Student: The target is the Polymerase beta nucleotidyltransferase domain-containing protein from Aquificae.

Target sequence: MAYTKEDYMRLVATAIEKILKDRCLIIFFGSILTERFSRTSDIDVAIFCKERLKFKDYLKLEEELENVPILRDIDLVDIRDVKNLNFLENILRGKIWRSSPELLEDLKRHIEGLKR

Starting binder: PLSPRERRRARRMKRRVLRRLYMNAGGNVSPAAIRAALQALAERHPEWADVLFSDEPFTPEEELDLERRAMRASA

A model of the two together, with the target as the first chain:
Amino acid sequence: MAYTKEDYMRLVATAIEKILKDRCLIIFFGSILTERFSRTSDIDVAIFCKERLKFKDYLKLEEELENVPILRDIDLVDIRDVKNLNFLENILRGKIWRSSPELLEDLKRHIEGLKR
Amino acid sequence: PLSPRERRRARRMKRRVLRRLYMNAGGNVSPAAIRAALQALAERHPEWADVLFSDEPFTPEEELDLERRAMRASA
């Protein structure tokens, strides 16, 4: 079965929203946004929540992602875990799937804190 | 005994949990943190315990994936 890039992103985002609802930004990044996306490419997705996820919620999210009917590996990144500014900048150039003004402002504060 | 499919799933989840711990540690993952994370996963999936607490090394493919993702996060 052939999914479009949009189909992949929608399936992944739906799984994330099932667990996290509207609490978190969802940003797709990596090869899914480029012509280099191939049959073997991972799906790279980042989240940013107002508060760091408890480990129990992280496990529920990873379990839900395992149930998505996609044969590709889904690489979930919590932006709050990212120390490397170059990697963070790459994520931020990605496609924002879910946001709110409040979450974007919180993300801006987080980024400013890392640059200090 | 786990089916081959469930064994692959358990190993995949183990790798994801360890990868996240490695990315978060700022250089080192404590044995206690590893134990706690795998115990939490085993509480949700008791049938995975043999896989989760196995000393079996990751395959070369799994090792390459872990190294690639760790380099991305830390570099």

Tutor: Every structure and outcome here comes from computed predictions, with nothing measured.

Student: Would the binder mutation A37G help or hurt the interaction?

Tutor: Neither, really, by prediction. In binder helix 2, A37 rests against target F55, which glycine only grazes. The methyl group seems dispensable, and the starting design remains the running best.

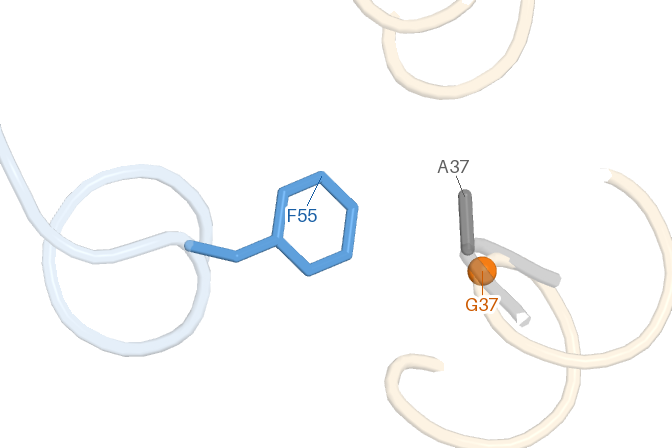
Binder A37G beside target F55, with the old side chain gray, the new orange and target residues blue. Dashes in these pictures mark polar contacts in a single prediction; a bond that most other predictions lack is treated as absent in the text.

Student: Is binding lower or higher after R12K with V17E?

Tutor: Far lower, as modelled. In binder helix 1, R12 forms a salt bridge with target E66, and V17 lies against target F55. The mutant cannot be placed reliably. Pressing a carboxylate against that ring is plausibly costly, but neither mutation is tested alone.

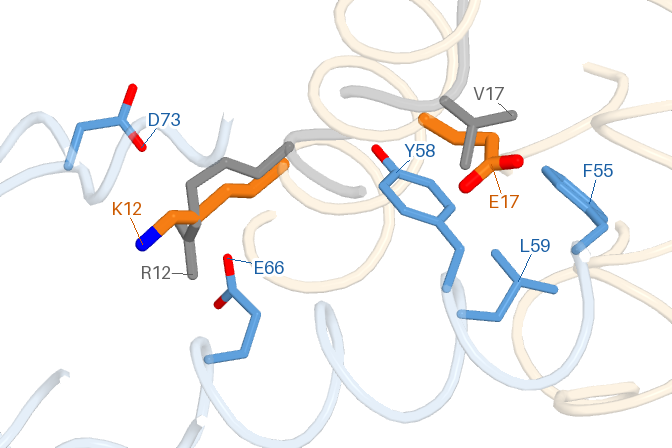
Binder R12K and V17E laid onto the earlier pose, with target F55, Y58, L59, E66 and D73.

Student: Would the R9H mutant lose grip on the target?

Tutor: Yes, its predicted grip loosens greatly, leaving no dependable pose. Binder R9, in helix 1, only brushes target E63, E66 and N67, so direct contacts don't explain this. Longer-range attraction to those glutamates may matter, since histidine is mostly uncharged.

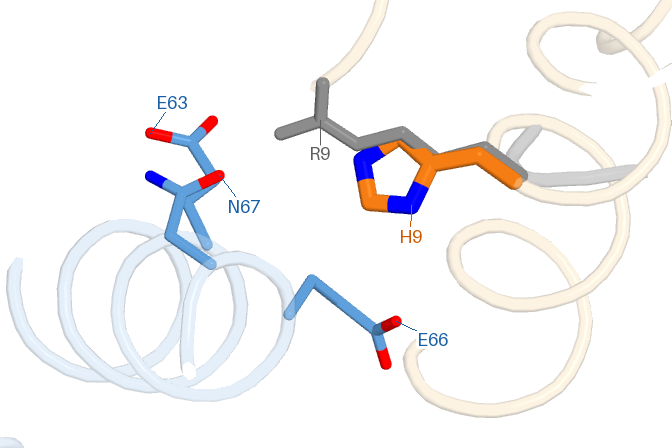
Binder R9H near target E63, E66 and N67.

Student: Following R9A, how does the binder compare with the running best?

Tutor: It is predicted to bind far worse, again with uncertain placement. A small side chain fares as badly as a ring, which suggests that losing arginine is the problem.

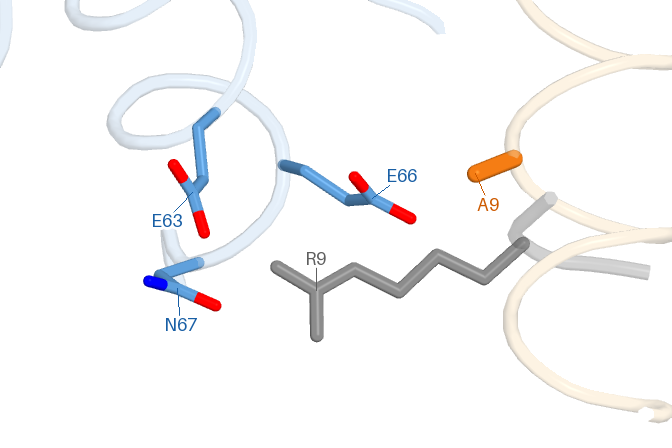
Binder R9A near target E63, E66 and N67.

Student: So if I introduce R20M, does binding go down?

Tutor: Yes, predicted binding drops. Binder R20, in helix 1, leans on target Y58 and bridges to D78 and D81, though near the target's positive R52. Methionine cannot form salt bridges, but without a trustworthy pose the cause stays open.

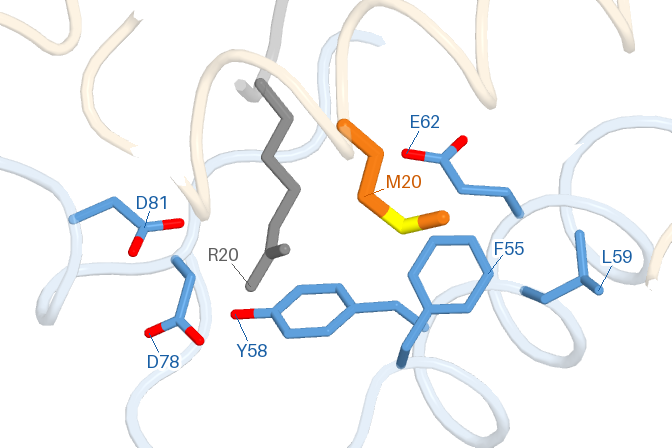
Binder R20M among target F55, Y58, D78 and D81.

Student: Does R20N raise binding?

Tutor: It doesn't; computed binding is flat, so arginine stays. Asparagine still touches target Y58 but gives up both salt bridges, so their loss alone cannot explain methionine's result. Contacts shift elsewhere too, with binder R15 reaching target D73, perhaps compensating.

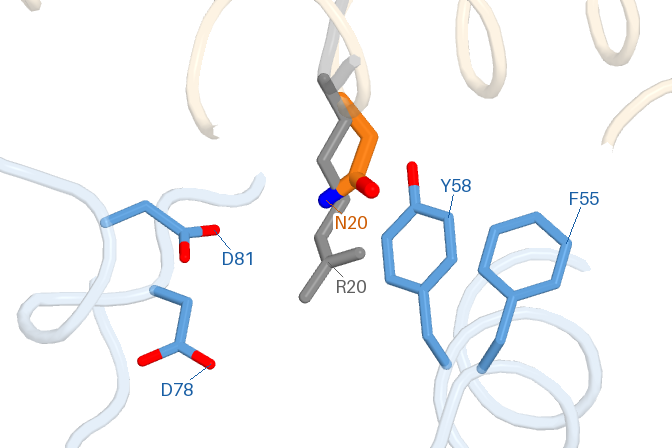
Binder R20N among target F55, Y58, D78 and D81.

Student: Would R16K help or hurt?

Tutor: It is predicted to help. This helix 1 lysine keeps arginine's salt bridges to target E62 and E66, adding packing against E62 and a backbone hydrogen bond with target Y58. The same charge on a slimmer side chain apparently fits better. R16K enters the running best.

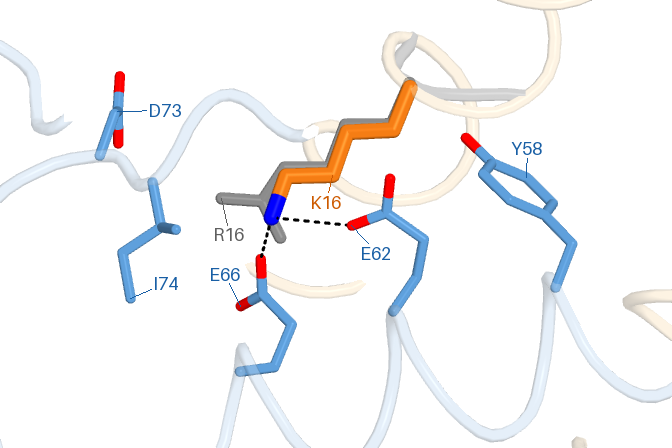
Binder R16K with target Y58, E62 and E66.

Student: Is binding lower or higher after R9I, R12G and A37G together?

Tutor: Much lower, in the prediction. In the running best, binder R9 hydrogen-bonds to target N67 and binder R12 pairs with target E66. Both links vanish, and binder R69 loses salt bridges too. Since A37G alone is neutral in the starting design, the missing arginines are the likelier cause.

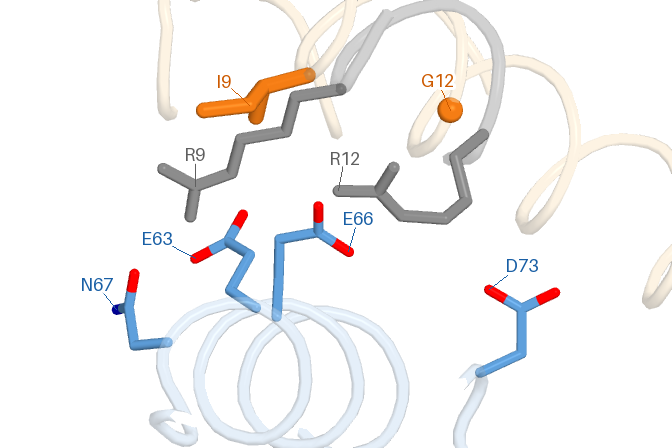
Binder R9I and R12G near target E63, E66, N67 and D73.

Student: Would the R15E mutant lose grip?

Tutor: Yes, its grip is expected to loosen. Binder R15, in helix 1, just skims target D73, and glutamate finds no lasting contact. Reversing the charge beside an acidic surface probably turns attraction into repulsion.

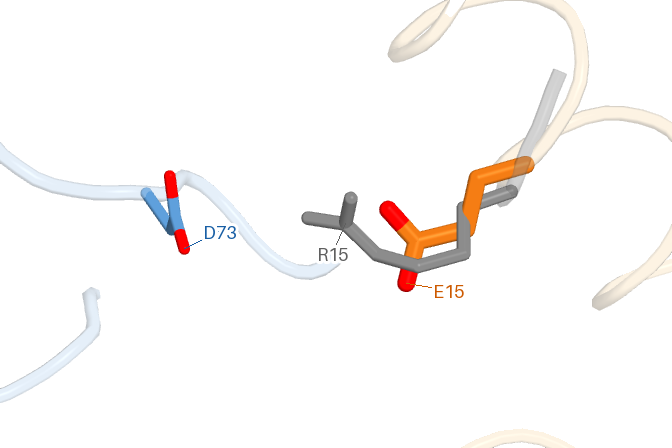
Binder R15E near target D73.

Student: How does a mutant with R9V, M13Q and N24F compare with the running best?

Tutor: Its modelled binding is far worse, with no reliable pose. On helix 1, R9 bonds to target N67, M13 lies across target E62, E63 and E66, and N24 makes a backbone hydrogen bond with target K83. Losing binder R9 might suffice, given the earlier mutants, but the effects cannot be separated.

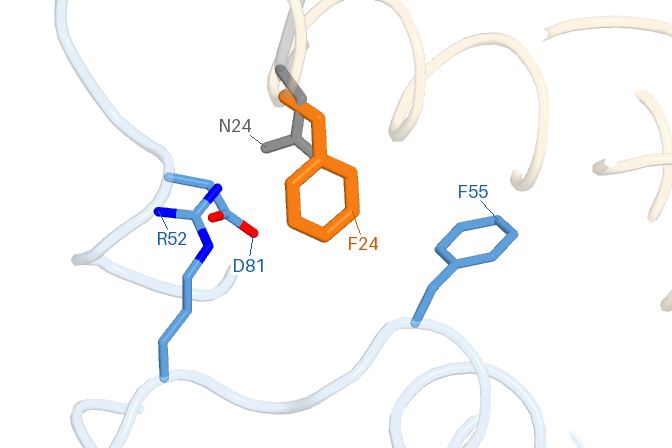
Binder N24F beside target R52, F55 and D81.

Student: If I introduce R69K, does binding go down?

Tutor: No, predicted binding goes up, and R69K is carried forward. In binder helix 4, arginine bridges to target D42, D44 and D75. Lysine keeps only the D42 bridge and the packing against D75, so the contacts don't account for the gain.

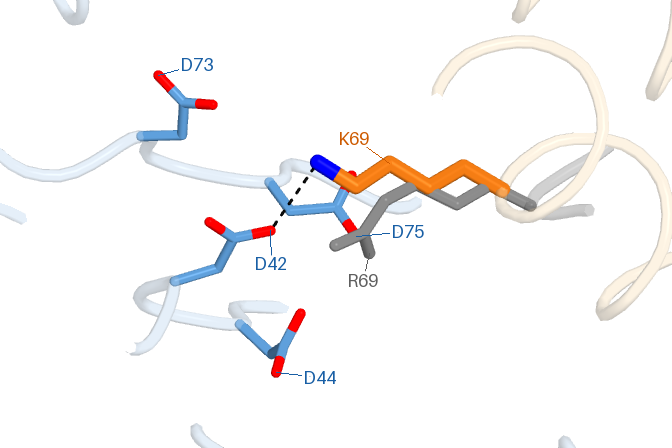
Binder R69K with target D42, D44, D73 and D75.

Student: Say whether A73I raises binding.

Tutor: It doesn't; it lowers predicted binding. Binder A73, in helix 4, nestles against target V82 and F87, with backbone hydrogen bonds to K83 and N84. Isoleucine keeps these and also reaches target V77 and D81, but binder N24 loses its bond to target K83. The extra bulk may disturb that neighbour.

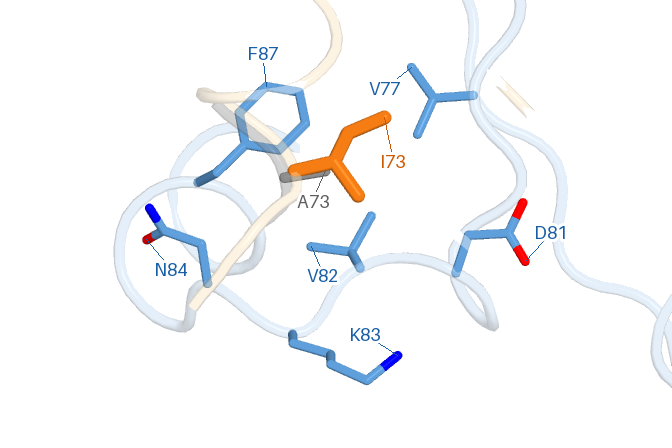
Binder A73I among target V77, D81, V82, K83, N84 and F87.

Student: Would A40M help or hurt?

Tutor: Neither, as computed, so it isn't kept. Both residues touch target F55 from helix 2, and the longer side chain finds no new partner.

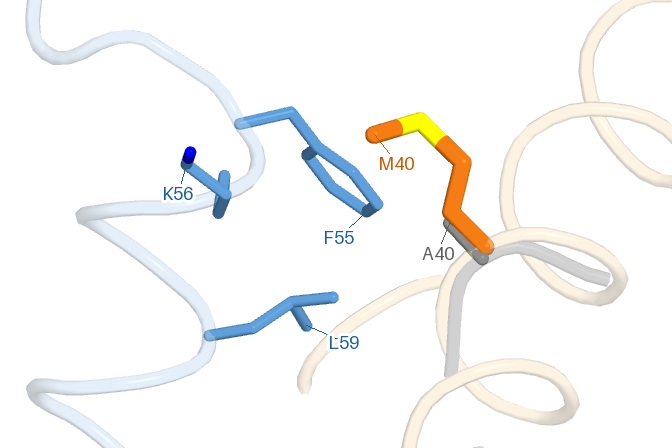
Binder A40M beside target F55, K56 and L59.

Student: Is binding lower or higher after R20F, N24R and S74L?

Tutor: Higher, by prediction, and all three join the running best. Binder F20 sets its ring against target F55 and Y58. Binder R24 bridges to target D78 and D81 and hydrogen-bonds to the backbone of target L53, despite the target's nearby R52. In helix 4, L74 gives up serine's backbone bond with target N84. Pairing aromatic with aromatic while moving the positive charge a turn along the helix plausibly helps, though no mutation is isolated.

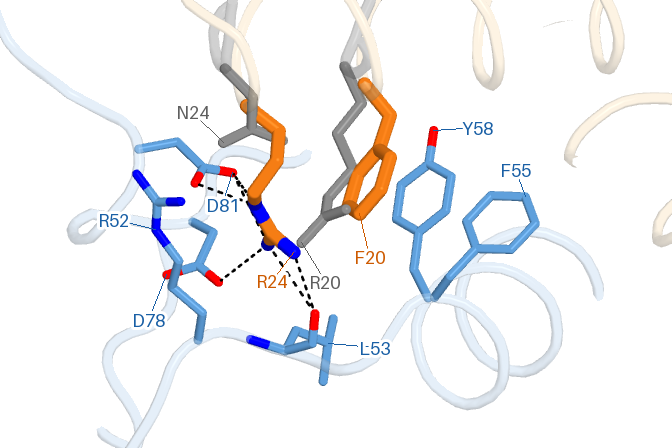
Binder N24R and R20F with target R52, L53, F55, Y58, D78 and D81.

Student: Would a mutant with M23V and A73I lose grip?

Tutor: No, its modelled grip tightens, and both are kept. In helix 1, V23 touches target D81 as methionine does. Binder I73 again adds target V77 and D81, and binder L74 settles against target K83. A73I alone hurts in the earlier design, so context seems decisive: the smaller valine may make room, or the intervening mutations, including N24R, may remove a conflict.

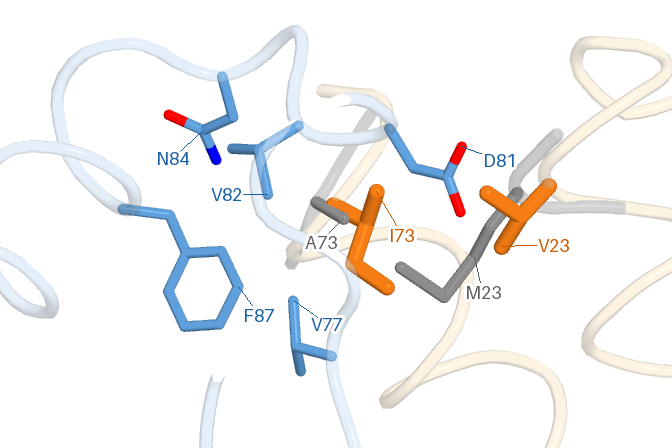
Binder A73I and M23V with target V77, D81, V82, N84 and F87.

Student: Following R24T and R72I, how does the binder compare with the running best?

Tutor: It is predicted to bind worse. Threonine loses the salt bridges to target D78 and D81 and the bond to L53. In helix 4, I72 still contacts target N84 and F87 but loses the bridges to D44 and D75. Either lost charge, or both, could be responsible.

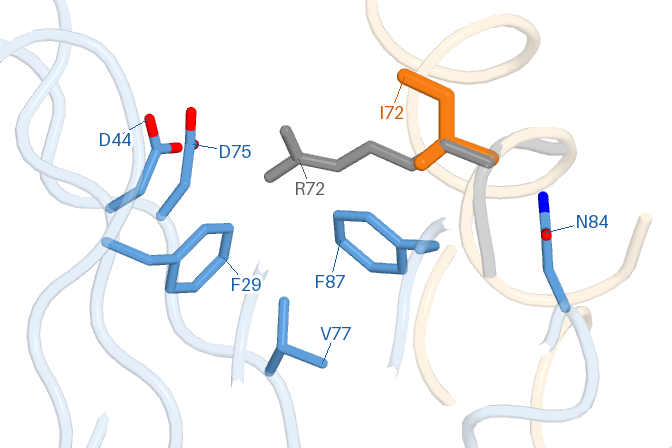
Binder R72I among target D44, D75, N84 and F87.

Student: And if I introduce V17I, does binding go down?

Tutor: No, computed binding holds steady. Isoleucine keeps the contact with target F55 and adds L59. The extra carbon seems tolerated without benefit, so valine stays.

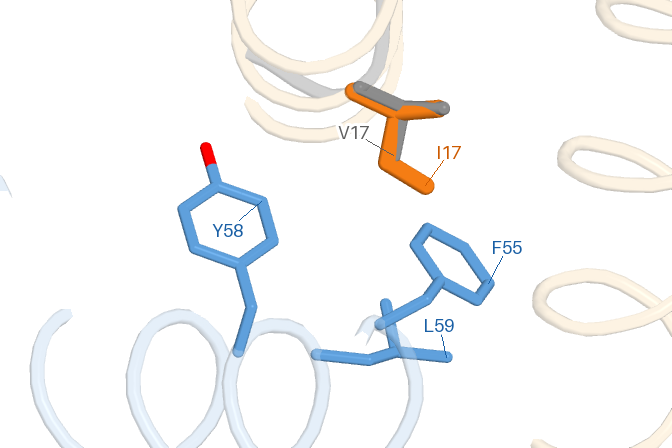
Binder V17I beside target F55, Y58 and L59.

Student: Which design is best overall?

Tutor: The one carrying R16K, R20F, M23V, N24R, R69K, A73I and S74L, predicted to bind far better than the start.

Final sequence: PLSPRERRRARRMKRKVLRFLYVRAGGNVSPAAIRAALQALAERHPEWADVLFSDEPFTPEEELDLERKAMRILA

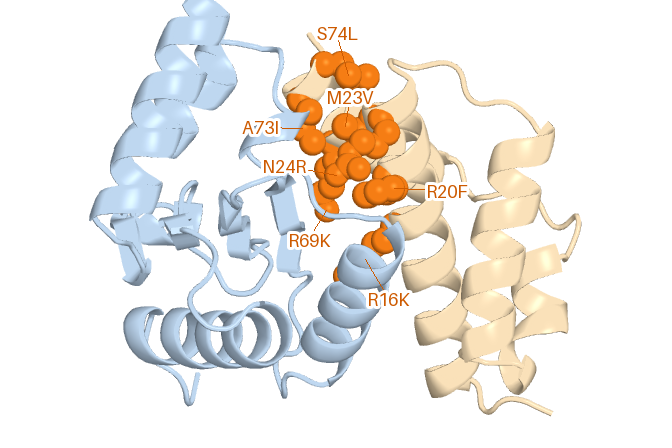
The final complex, with the target pale blue, the binder pale orange and side chains changed from the start as orange spheres.

Student: What does this target want from a binder?

Tutor: The predictions favor positive side chains facing its acidic patches. Binder R9, R12 and K16 meet target E66, with K16 also reaching target E62. Binder R19, K69 and R72 cover target D42, D44 and D75 between them, while binder R24 takes target D78 and D81, and binder R44 takes target E63. Shape counts as well as charge, since lysine is preferred to arginine at 16 and 69.

They also favor nonpolar packing: valine or isoleucine at binder 17 against target F55, and, alongside binder R24, phenylalanine at 20 against target F55 and Y58. Binder 73 pairs its backbone with target K83 and N84, and isoleucine there is favored only in the later design containing V23.

Avoid replacing binder R9, reversing the charge at 15, or removing the arginines at 24 and 72 together, and be wary of an acid at 17. Extra bulk at binder 17 or 40 brings no predicted gain.